The starting design was a 70-residue helical minibinder that laid its first two helices against a largely helical face of its target, a Mor transcription activator domain-containing protein from Neisseria.

Target sequence: MKLPKLTPENLPTVRPYLPDTFLQLETVAGTQTALLLVSEHGGEQFPVAKGATVQGRRRNARITALVGEAAALRLAAYGQQRNIAIPACRKARKVLRNREIRAAYDMAEGSGMTAAALARRYGLNQRAIFNILKRNE

Starting design: HLTDQEKREIIMIKIAQGVIEEALRETGDAPFIRSYIREIRELAAKYMRNPRLMRILEDYFQEVERILDQ

Modelled complex:
Amino acid sequence: MKLPKLTPENLPTVRPYLPDTFLQLETVAGTQTALLLVSEHGGEQFPVAKGATVQGRRRNARITALVGEAAALRLAAYGQQRNIAIPACRKARKVLRNREIRAAYDMAEGSGMTAAALARRYGLNQRAIFNILKRNE
Amino acid sequence: HLTDQEKREIIMIKIAQGVIEEALRETGDAPFIRSYIREIRELAAKYMRNPRLMRILEDYFQEVERILDQ
Repeated sequence: MKLPKLTPENLPTVRPYLPDTFLQLETVAGTQTALLLVSEHGGEQFPVAKGATVQGRRRNARITALVGEAAALRLAAYGQQRNIAIPACRKARKVLRNREIRAAYDMAEGSGMTAAALARRYGLNQRAIFNILKRNE
Repeated sequence: HLTDQEKREIIMIKIAQGVIEEALRETGDAPFIRSYIREIRELAAKYMRNPRLMRILEDYFQEVERILDQ
């Protein structure tokens, strides 16, 4: 089941649920770049090399094409490391999904969206739906 | 001891310092460093809550800016 994407609009609403590695990435490369990397490469190791060598410049050409020169320079200036772990942010994205489920359930008064229907729609069992409905996230 | 929010703010400070120190060491690219400081000031103003940590970060940025002005 595909989880909702993090966007500039929903990001503030789920900051308590973001992993520390997202904050690190955002602090290094900016919010827009962090969101792009999570969307395109979440859960992956992404190589970033020092930009001072021919090998480093060649490696960094790919990330420059992806995120732009300014963000790529920030990643290179920070990272002496071979890889940056890009967080998948699954916890925050599950909170967004669960909010969608609760909203759909609350609107179901007279609309027909039941816990059973939500279980089918989201690929969950009804027990999971009721557990989601009990949470206040 | 530190709250979860204070730990996150310390991470932001440490990361920002590392980016700036590496840029100073490698290139000394003042426009790059000034642009980065401006962006982190905006991020910190929006999301930091601990006034002492905010002051530590701002004092650091002012020291870096003094270095760049030399």

On binder helix 1, Arg8 hydrogen-bonded to the backbone of target Arg15 and Leu18, paired with Asp20 and rested on Leu23. Binder Ile11, Ile15, Val19 and Glu22 followed along a strip formed by target Asp20, Gln24, Thr27, Tyr78 and Ala77. From helix 2, Phe32, Tyr36 and Glu39 gathered around target Arg74, while binder Ile40, Leu43 and Tyr47 met target Thr27, Glu26 and Arg15, respectively.

All structures and binding effects described here came from computation rather than experiment. Each round mutated the incumbent, meaning the best design so far, and was judged against it.

## Round 1: Asp4→Lys

Binder Asp4, near the start of helix 1, had no lasting contact with the target. Changing it to lysine was predicted to be beneficial, and the variant became the incumbent. Lys4 found no regular partner in this model either, so direct contacts did not explain the gain, though the change in charge may have mattered.

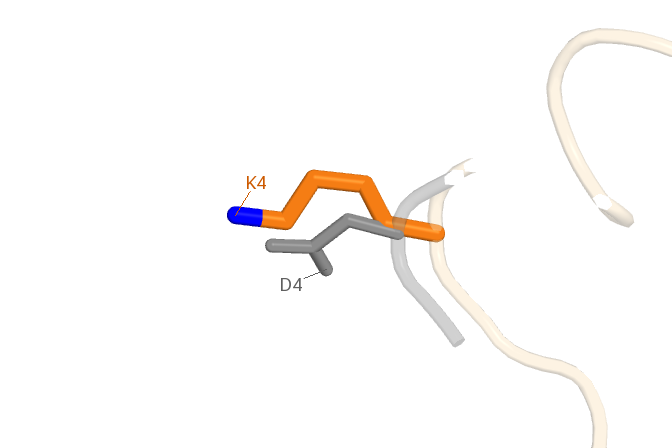
Asp4→Lys, with the old side chain gray and the new one orange; target residues, blue in other close-ups, are too distant to be drawn. Here and below, any dashes link polar atoms that lie close in one sampled model; the discussion ignores those that don't recur across predictions.

## Round 2: Ile15→Asn and Glu39→Asn

Asparagine replaced both binder Ile15, which lay among target Gln24, Thr27, Val28 and Tyr78, and binder Glu39, which formed a salt bridge with target Arg74. Computed binding went down sharply, and the incumbent stayed. The variant could not be placed reliably on the target. An amide in a partly nonpolar site, the missing charge pair, or both could have been responsible.

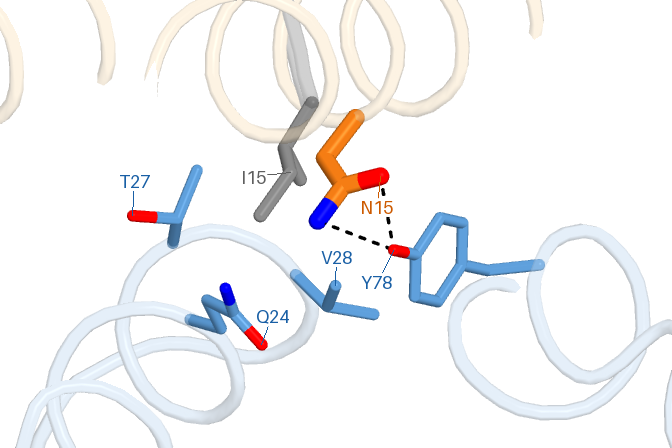
Ile15→Asn, with target Gln24, Thr27, Val28 and Tyr78.

## Round 3: Glu22→Thr and Tyr47→His

Binder Glu22 had rested against target Ala77, and binder Tyr47 against target Arg15. With threonine and histidine in their places, the design ranked lower and was dropped. Both new residues kept those contacts and added hydrogen bonds, Thr22 to the Ala77 backbone and His47 to Arg15, while binder Val19 met target Tyr78. These gains did not explain the decline, and neither mutation could be blamed alone.

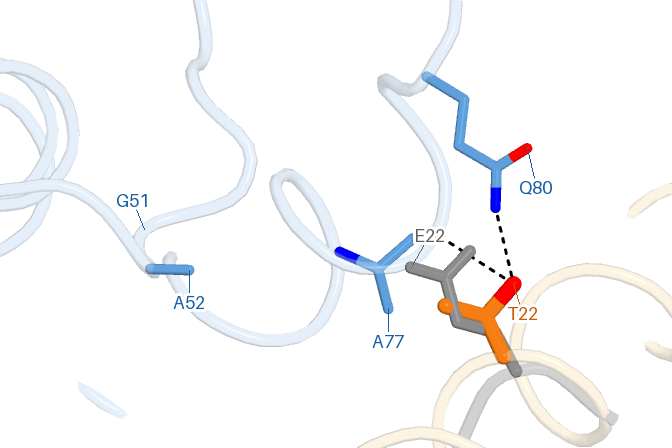
Glu22→Thr, with target Gly51, Ala52, Ala77 and Gln80.

## Round 4: Thr27→Asp

The binder's own Thr27, at the far end of helix 1, only grazed target Ala52. Aspartate there reduced predicted binding, so threonine was kept. Asp27 made no persistent contact. So little had been lost that the cost may instead have come from the added charge or an effect on the helix end.

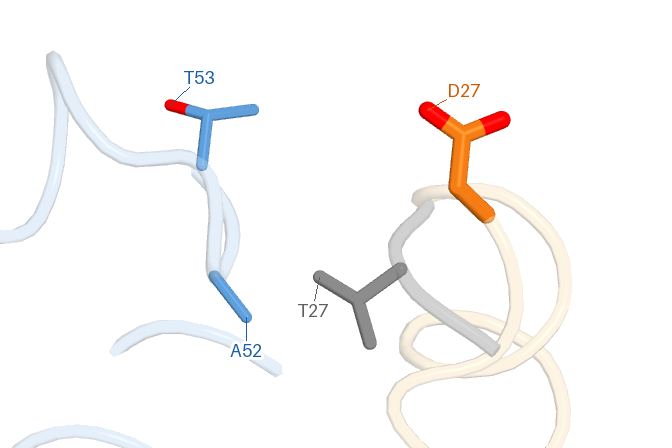
Binder Thr27→Asp, with target Ala52 and Thr53.

## Round 5: Ile15→Thr and Glu22→Thr

Threonine replaced binder Ile15, which touched target Gln24, Thr27, Val28 and Tyr78, and binder Glu22, which touched target Ala77. The modelled interaction got much stronger, and both mutations were carried forward.

Thr15 kept the isoleucine's neighbours except Val28. Thr22 stayed against Ala77 and hydrogen-bonded to its backbone and to target Gln80. Binder Ile11 and Val19 picked up target Asp20 and Tyr78, respectively, although binder Arg8 lost its salt bridge. Shorter side chains may have let helix 1 settle more snugly, but the credit belonged to the pair, and Thr22 had also appeared in the lower-ranked variant of round 3.

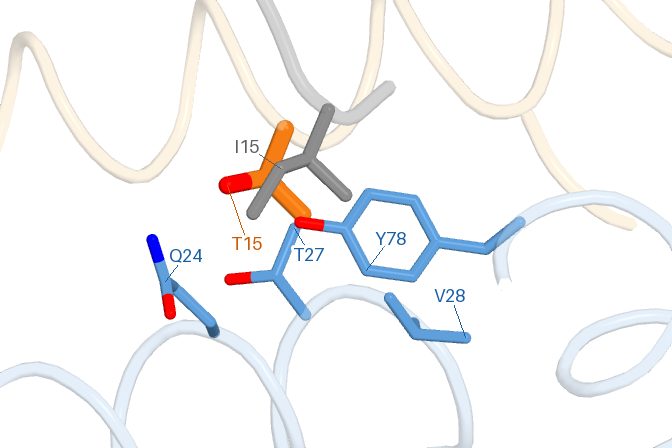
Ile15→Thr, with target Gln24, Thr27, Val28 and Tyr78.

## Round 6: Lys4→Trp

In the new incumbent, binder Lys4 hydrogen-bonded to the backbone of target Pro16. Tryptophan in its place was predicted to be deleterious and was not kept. The indole leaned on Pro16 without that bond, and binder Tyr47 gained a hydrogen bond to target Arg15. A bulky aromatic group may have fitted poorly at this edge of the interface.

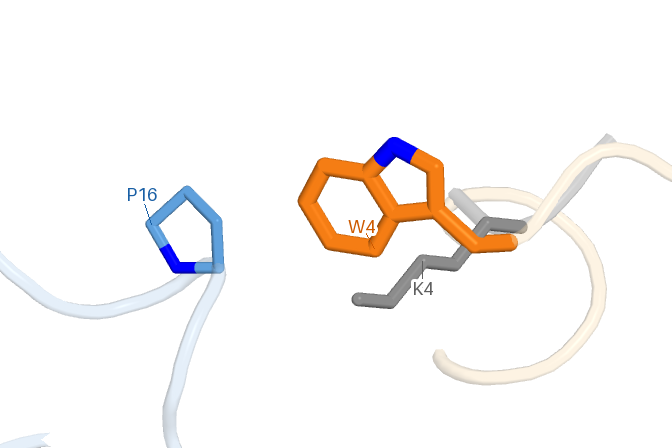
Lys4→Trp, beside target Pro16.

## Round 7: Thr15→Leu

Binder Thr15, nestled against target Gln24, Thr27 and Tyr78, became leucine. Predicted binding was greatly reduced, and threonine stayed. Leu15 touched target Val28 in place of Thr27. Binder Arg8 regained its salt bridge but let go of target Leu23 and the Arg15 backbone, and binder Ile11 left target Asp20. Such spreading changes suggested that leucine was too large, or the wrong shape, for helix 1 to sit as before.

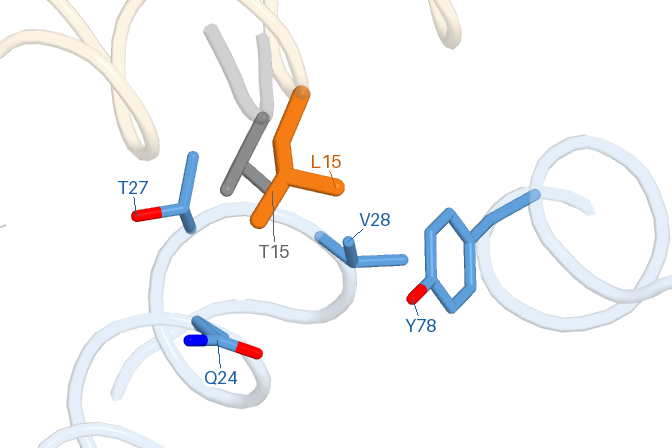
Thr15→Leu, with target Gln24, Thr27, Val28 and Tyr78.

## Round 8: Val19→Ile

Binder Val19 lay against target Val28 and Tyr78. Lengthening it to isoleucine left predicted binding essentially unchanged, and the incumbent stood. Ile19 also reached target Ala77, but binder Thr15 lost touch with Tyr78, so the extra carbon may simply have redistributed the packing.

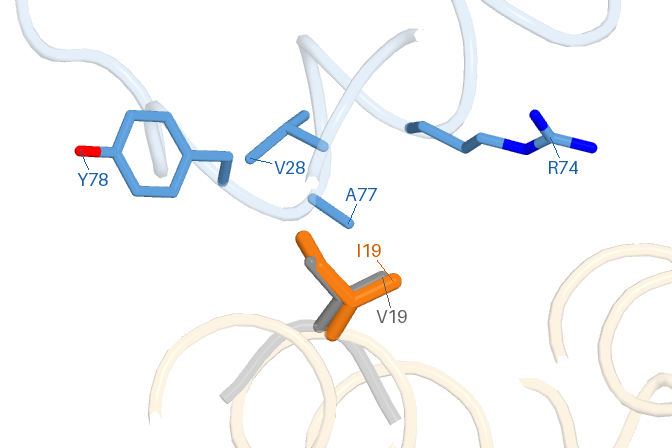
Val19→Ile, with target Val28, Arg74, Ala77 and Tyr78.

## Round 9: Lys4→Tyr and Leu43→Lys

Binder Lys4, bonded to the backbone of target Pro16, became tyrosine, and binder Leu43, lying against target Glu26, became lysine. The variant ranked far lower and was discarded.

Tyr4 lay on target Arg15 and Pro16 and hydrogen-bonded to the Arg15 backbone, while Lys43 bonded to the Glu26 backbone. Among other rearrangements, binder Arg8 lost its bonds to the backbone of target Arg15 and Leu18. Tyrosine may have crowded that loop, or lysine may have been a poor substitute for nonpolar packing; the two effects were not separated.

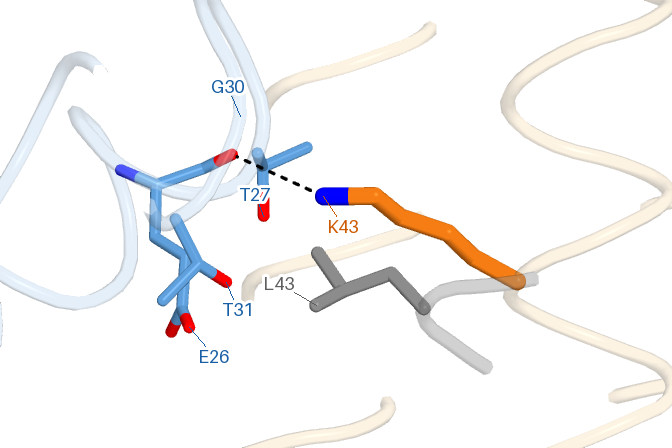
Leu43→Lys, with target Glu26, Thr27, Gly30 and Thr31.

## Round 10: Phe32→Val

The ring of binder Phe32 covered target Leu73 and Arg74. With valine there, the modelled interaction got weaker, so phenylalanine remained. Val32 had no consistent partner, and the binder shifted, with its Arg8 exchanging backbone hydrogen bonds for contacts with target Asp20 and Gln24. The ring's reach probably helped hold the binder in register.

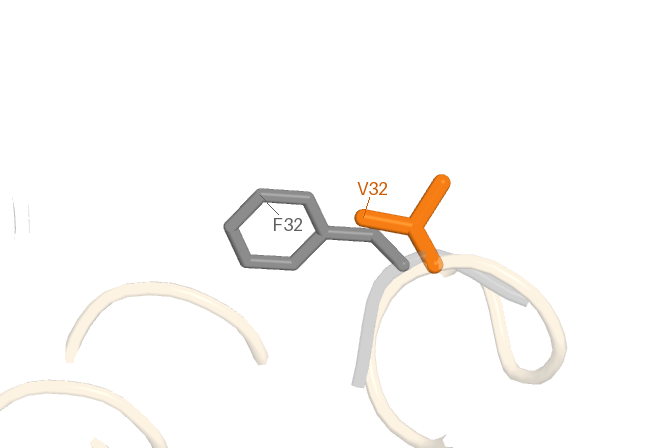
Phe32→Val, with the old binder laid onto the new pose and no target residue near enough to be drawn.

## Round 11: Leu43→Met

Binder Leu43, against target Glu26, was next changed to methionine. This was predicted to be neutral and was not adopted. Met43 kept Glu26 and extended to target Thr27, and binder Tyr47 gained a hydrogen bond to target Arg15. Either nonpolar side chain seemed adequate here.

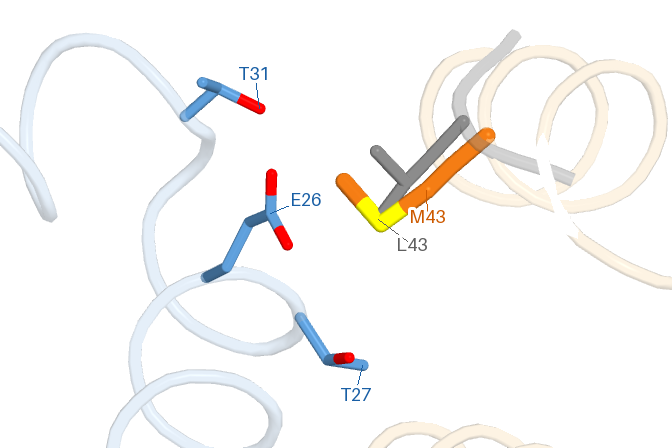
Leu43→Met, with target Glu26, Thr27 and Thr31.

## Round 12: Ala23→Leu

Binder Ala23, on helix 1, made no sustained contact with the target. Computed binding went up when it became leucine, and this variant took over as incumbent. The new side chain reached target Ala77, and binder Phe32 added a contact with target Ala70. Leucine plausibly filled space that alanine had left open, extending the nonpolar patch along that target helix.

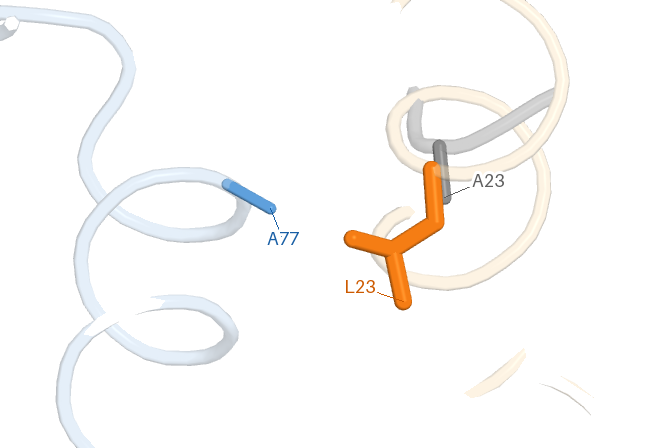
Ala23→Leu, beside target Ala77.

## Round 13: Tyr36→Ile

Binder Tyr36 hydrogen-bonded to the backbone of target Thr27 and leaned on Val28 and Arg74. The isoleucine variant ranked about level with the incumbent, which was retained. Ile36 touched only Arg74, and binder Val19 lost target Tyr78. The tyrosine's additional contacts were apparently worth less than they looked.

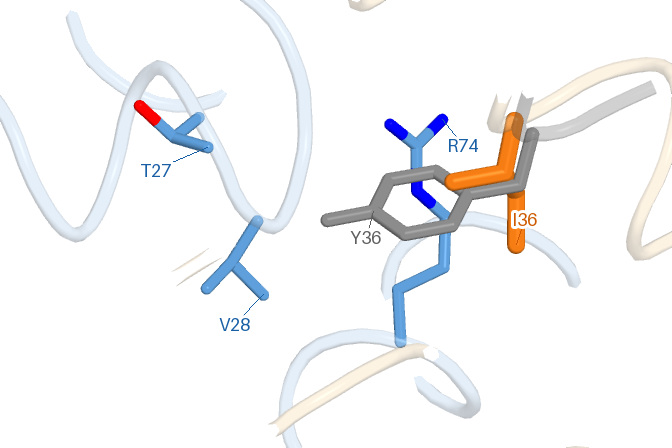
Tyr36→Ile, with target Thr27, Val28 and Arg74.

## Round 14: Lys4→Gly

Glycine replaced binder Lys4, which was still bonded to the backbone of target Pro16. Computed binding hardly moved, and lysine stayed. Gly4 had no regular partner, binder Arg8 lost its backbone hydrogen bonds, and binder Ile11 left target Gln24. This suggested that the gain in round 1 owed more to removing aspartate than to adding lysine, and that Arg8's backbone bonds were dispensable.

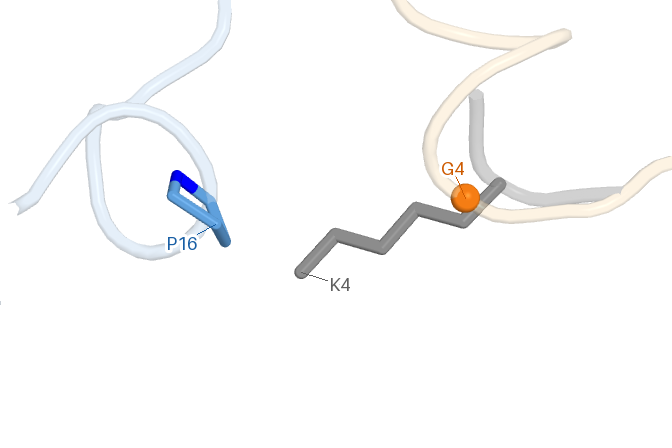
Lys4→Gly, beside target Pro16.

## Round 15: Asp69→Ser

Binder Asp69 sat on helix 3, with no enduring target contact. Serine there was predicted to be neutral and was not carried forward. It did not engage the target either, as expected for a position outside the interface.

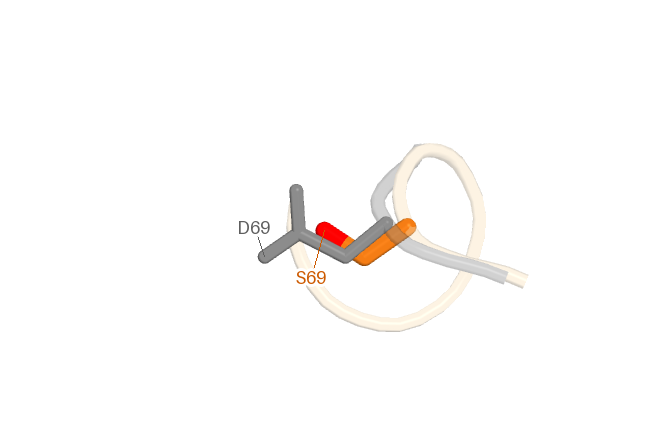
Asp69→Ser, with no target residue near enough to be drawn.

## Round 16: Phe32→Tyr

Binder Phe32, now spanning target Ala70, Leu73 and Arg74, became tyrosine. The modelled interaction was about as strong as before, leaving the incumbent in place. Tyr32 preserved the ring contacts and hydrogen-bonded to the Ala70 backbone, while binder Leu23 reached target Leu73. The new bond may only have repaid the cost of taking the hydroxyl out of water.

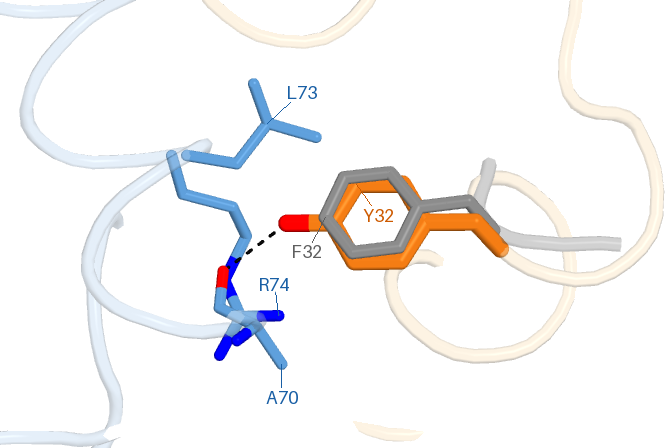
Phe32→Tyr, with target Ala70, Leu73 and Arg74.

## Round 17: Thr22→Val

In this incumbent, binder Thr22 rested on target Ala77 without the hydrogen bonds seen earlier. Valine, nearly identical in shape, left predicted binding effectively unchanged, and threonine was kept. Val22 touched target Ala77 and Gln80, suggesting that a compact branched side chain sufficed with or without a hydroxyl.

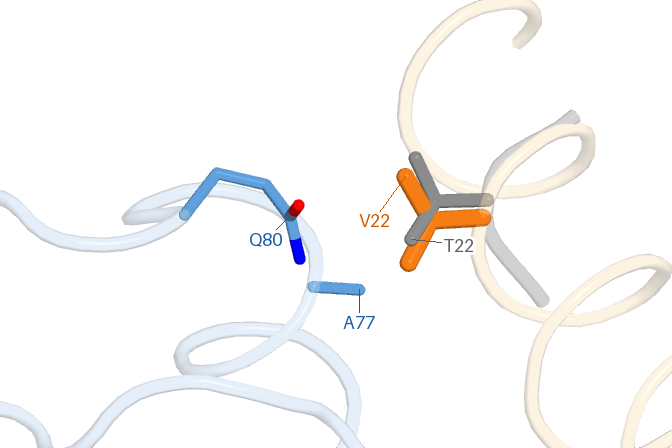
Thr22→Val, with target Ala77 and Gln80.

## Round 18: Tyr36→Glu

Glutamate replaced binder Tyr36, which contacted target Val28, Arg74 and the Thr27 backbone. The variant ranked about the same and was not adopted. Glu36 lay along Arg74 and formed a salt bridge with it, and binder Ser35 hydrogen-bonded to the same arginine. These gains may have been offset, since the tyrosine's other contacts disappeared, binder Val19 left target Tyr78, and binder Lys4 approached the like-charged target Lys91.

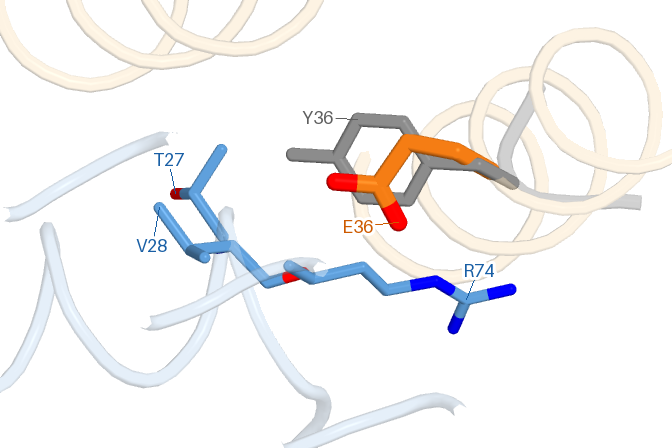
Tyr36→Glu, with target Thr27, Val28 and Arg74.

## The final design

The best design overall was the incumbent from round 12, carrying Asp4→Lys, Ile15→Thr, Glu22→Thr and Ala23→Leu. It ranked far higher than the start, and its interface was predicted with confidence.

Final design: HLTKQEKREIIMIKTAQGVIETLLRETGDAPFIRSYIREIRELAAKYMRNPRLMRILEDYFQEVERILDQ

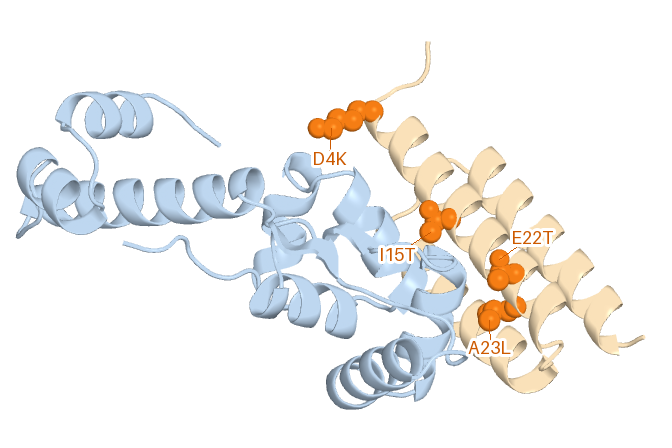
The whole final complex, with the target pale blue, the binder pale orange and the side chains that differ from the start as orange spheres.

## What the target wanted from a binder

The predictions favored compact side chains where binder helix 1 crossed target Gln24, Thr27, Val28, Ala77 and Tyr78: threonine at position 15, valine or isoleucine at 19, and threonine or valine at 22. Extra bulk helped at binder position 23, where leucine reached target Ala77. Binder Arg8 and Ile11 continued the interface toward target Asp20, but were never varied.

On helix 2, the models favored an aromatic ring at position 32, against target Ala70, Leu73 and Arg74. Binder position 43 accepted leucine or methionine, and 36 tolerated tyrosine, isoleucine or glutamate. Binder Glu39, Ile40 and Tyr47 completed this face, though none was tested alone.

The binder changes to avoid, by these predictions, were leucine at 15 above all, then valine at 32, aspartate at 27, and aspartate or tryptophan at 4. Asparagines at 15 and 39, and Tyr4 with Lys43, were strongly disfavored as pairs. Added hydrogen bonds often brought no predicted gain, and matching side-chain size to the available space appeared to be the better guide.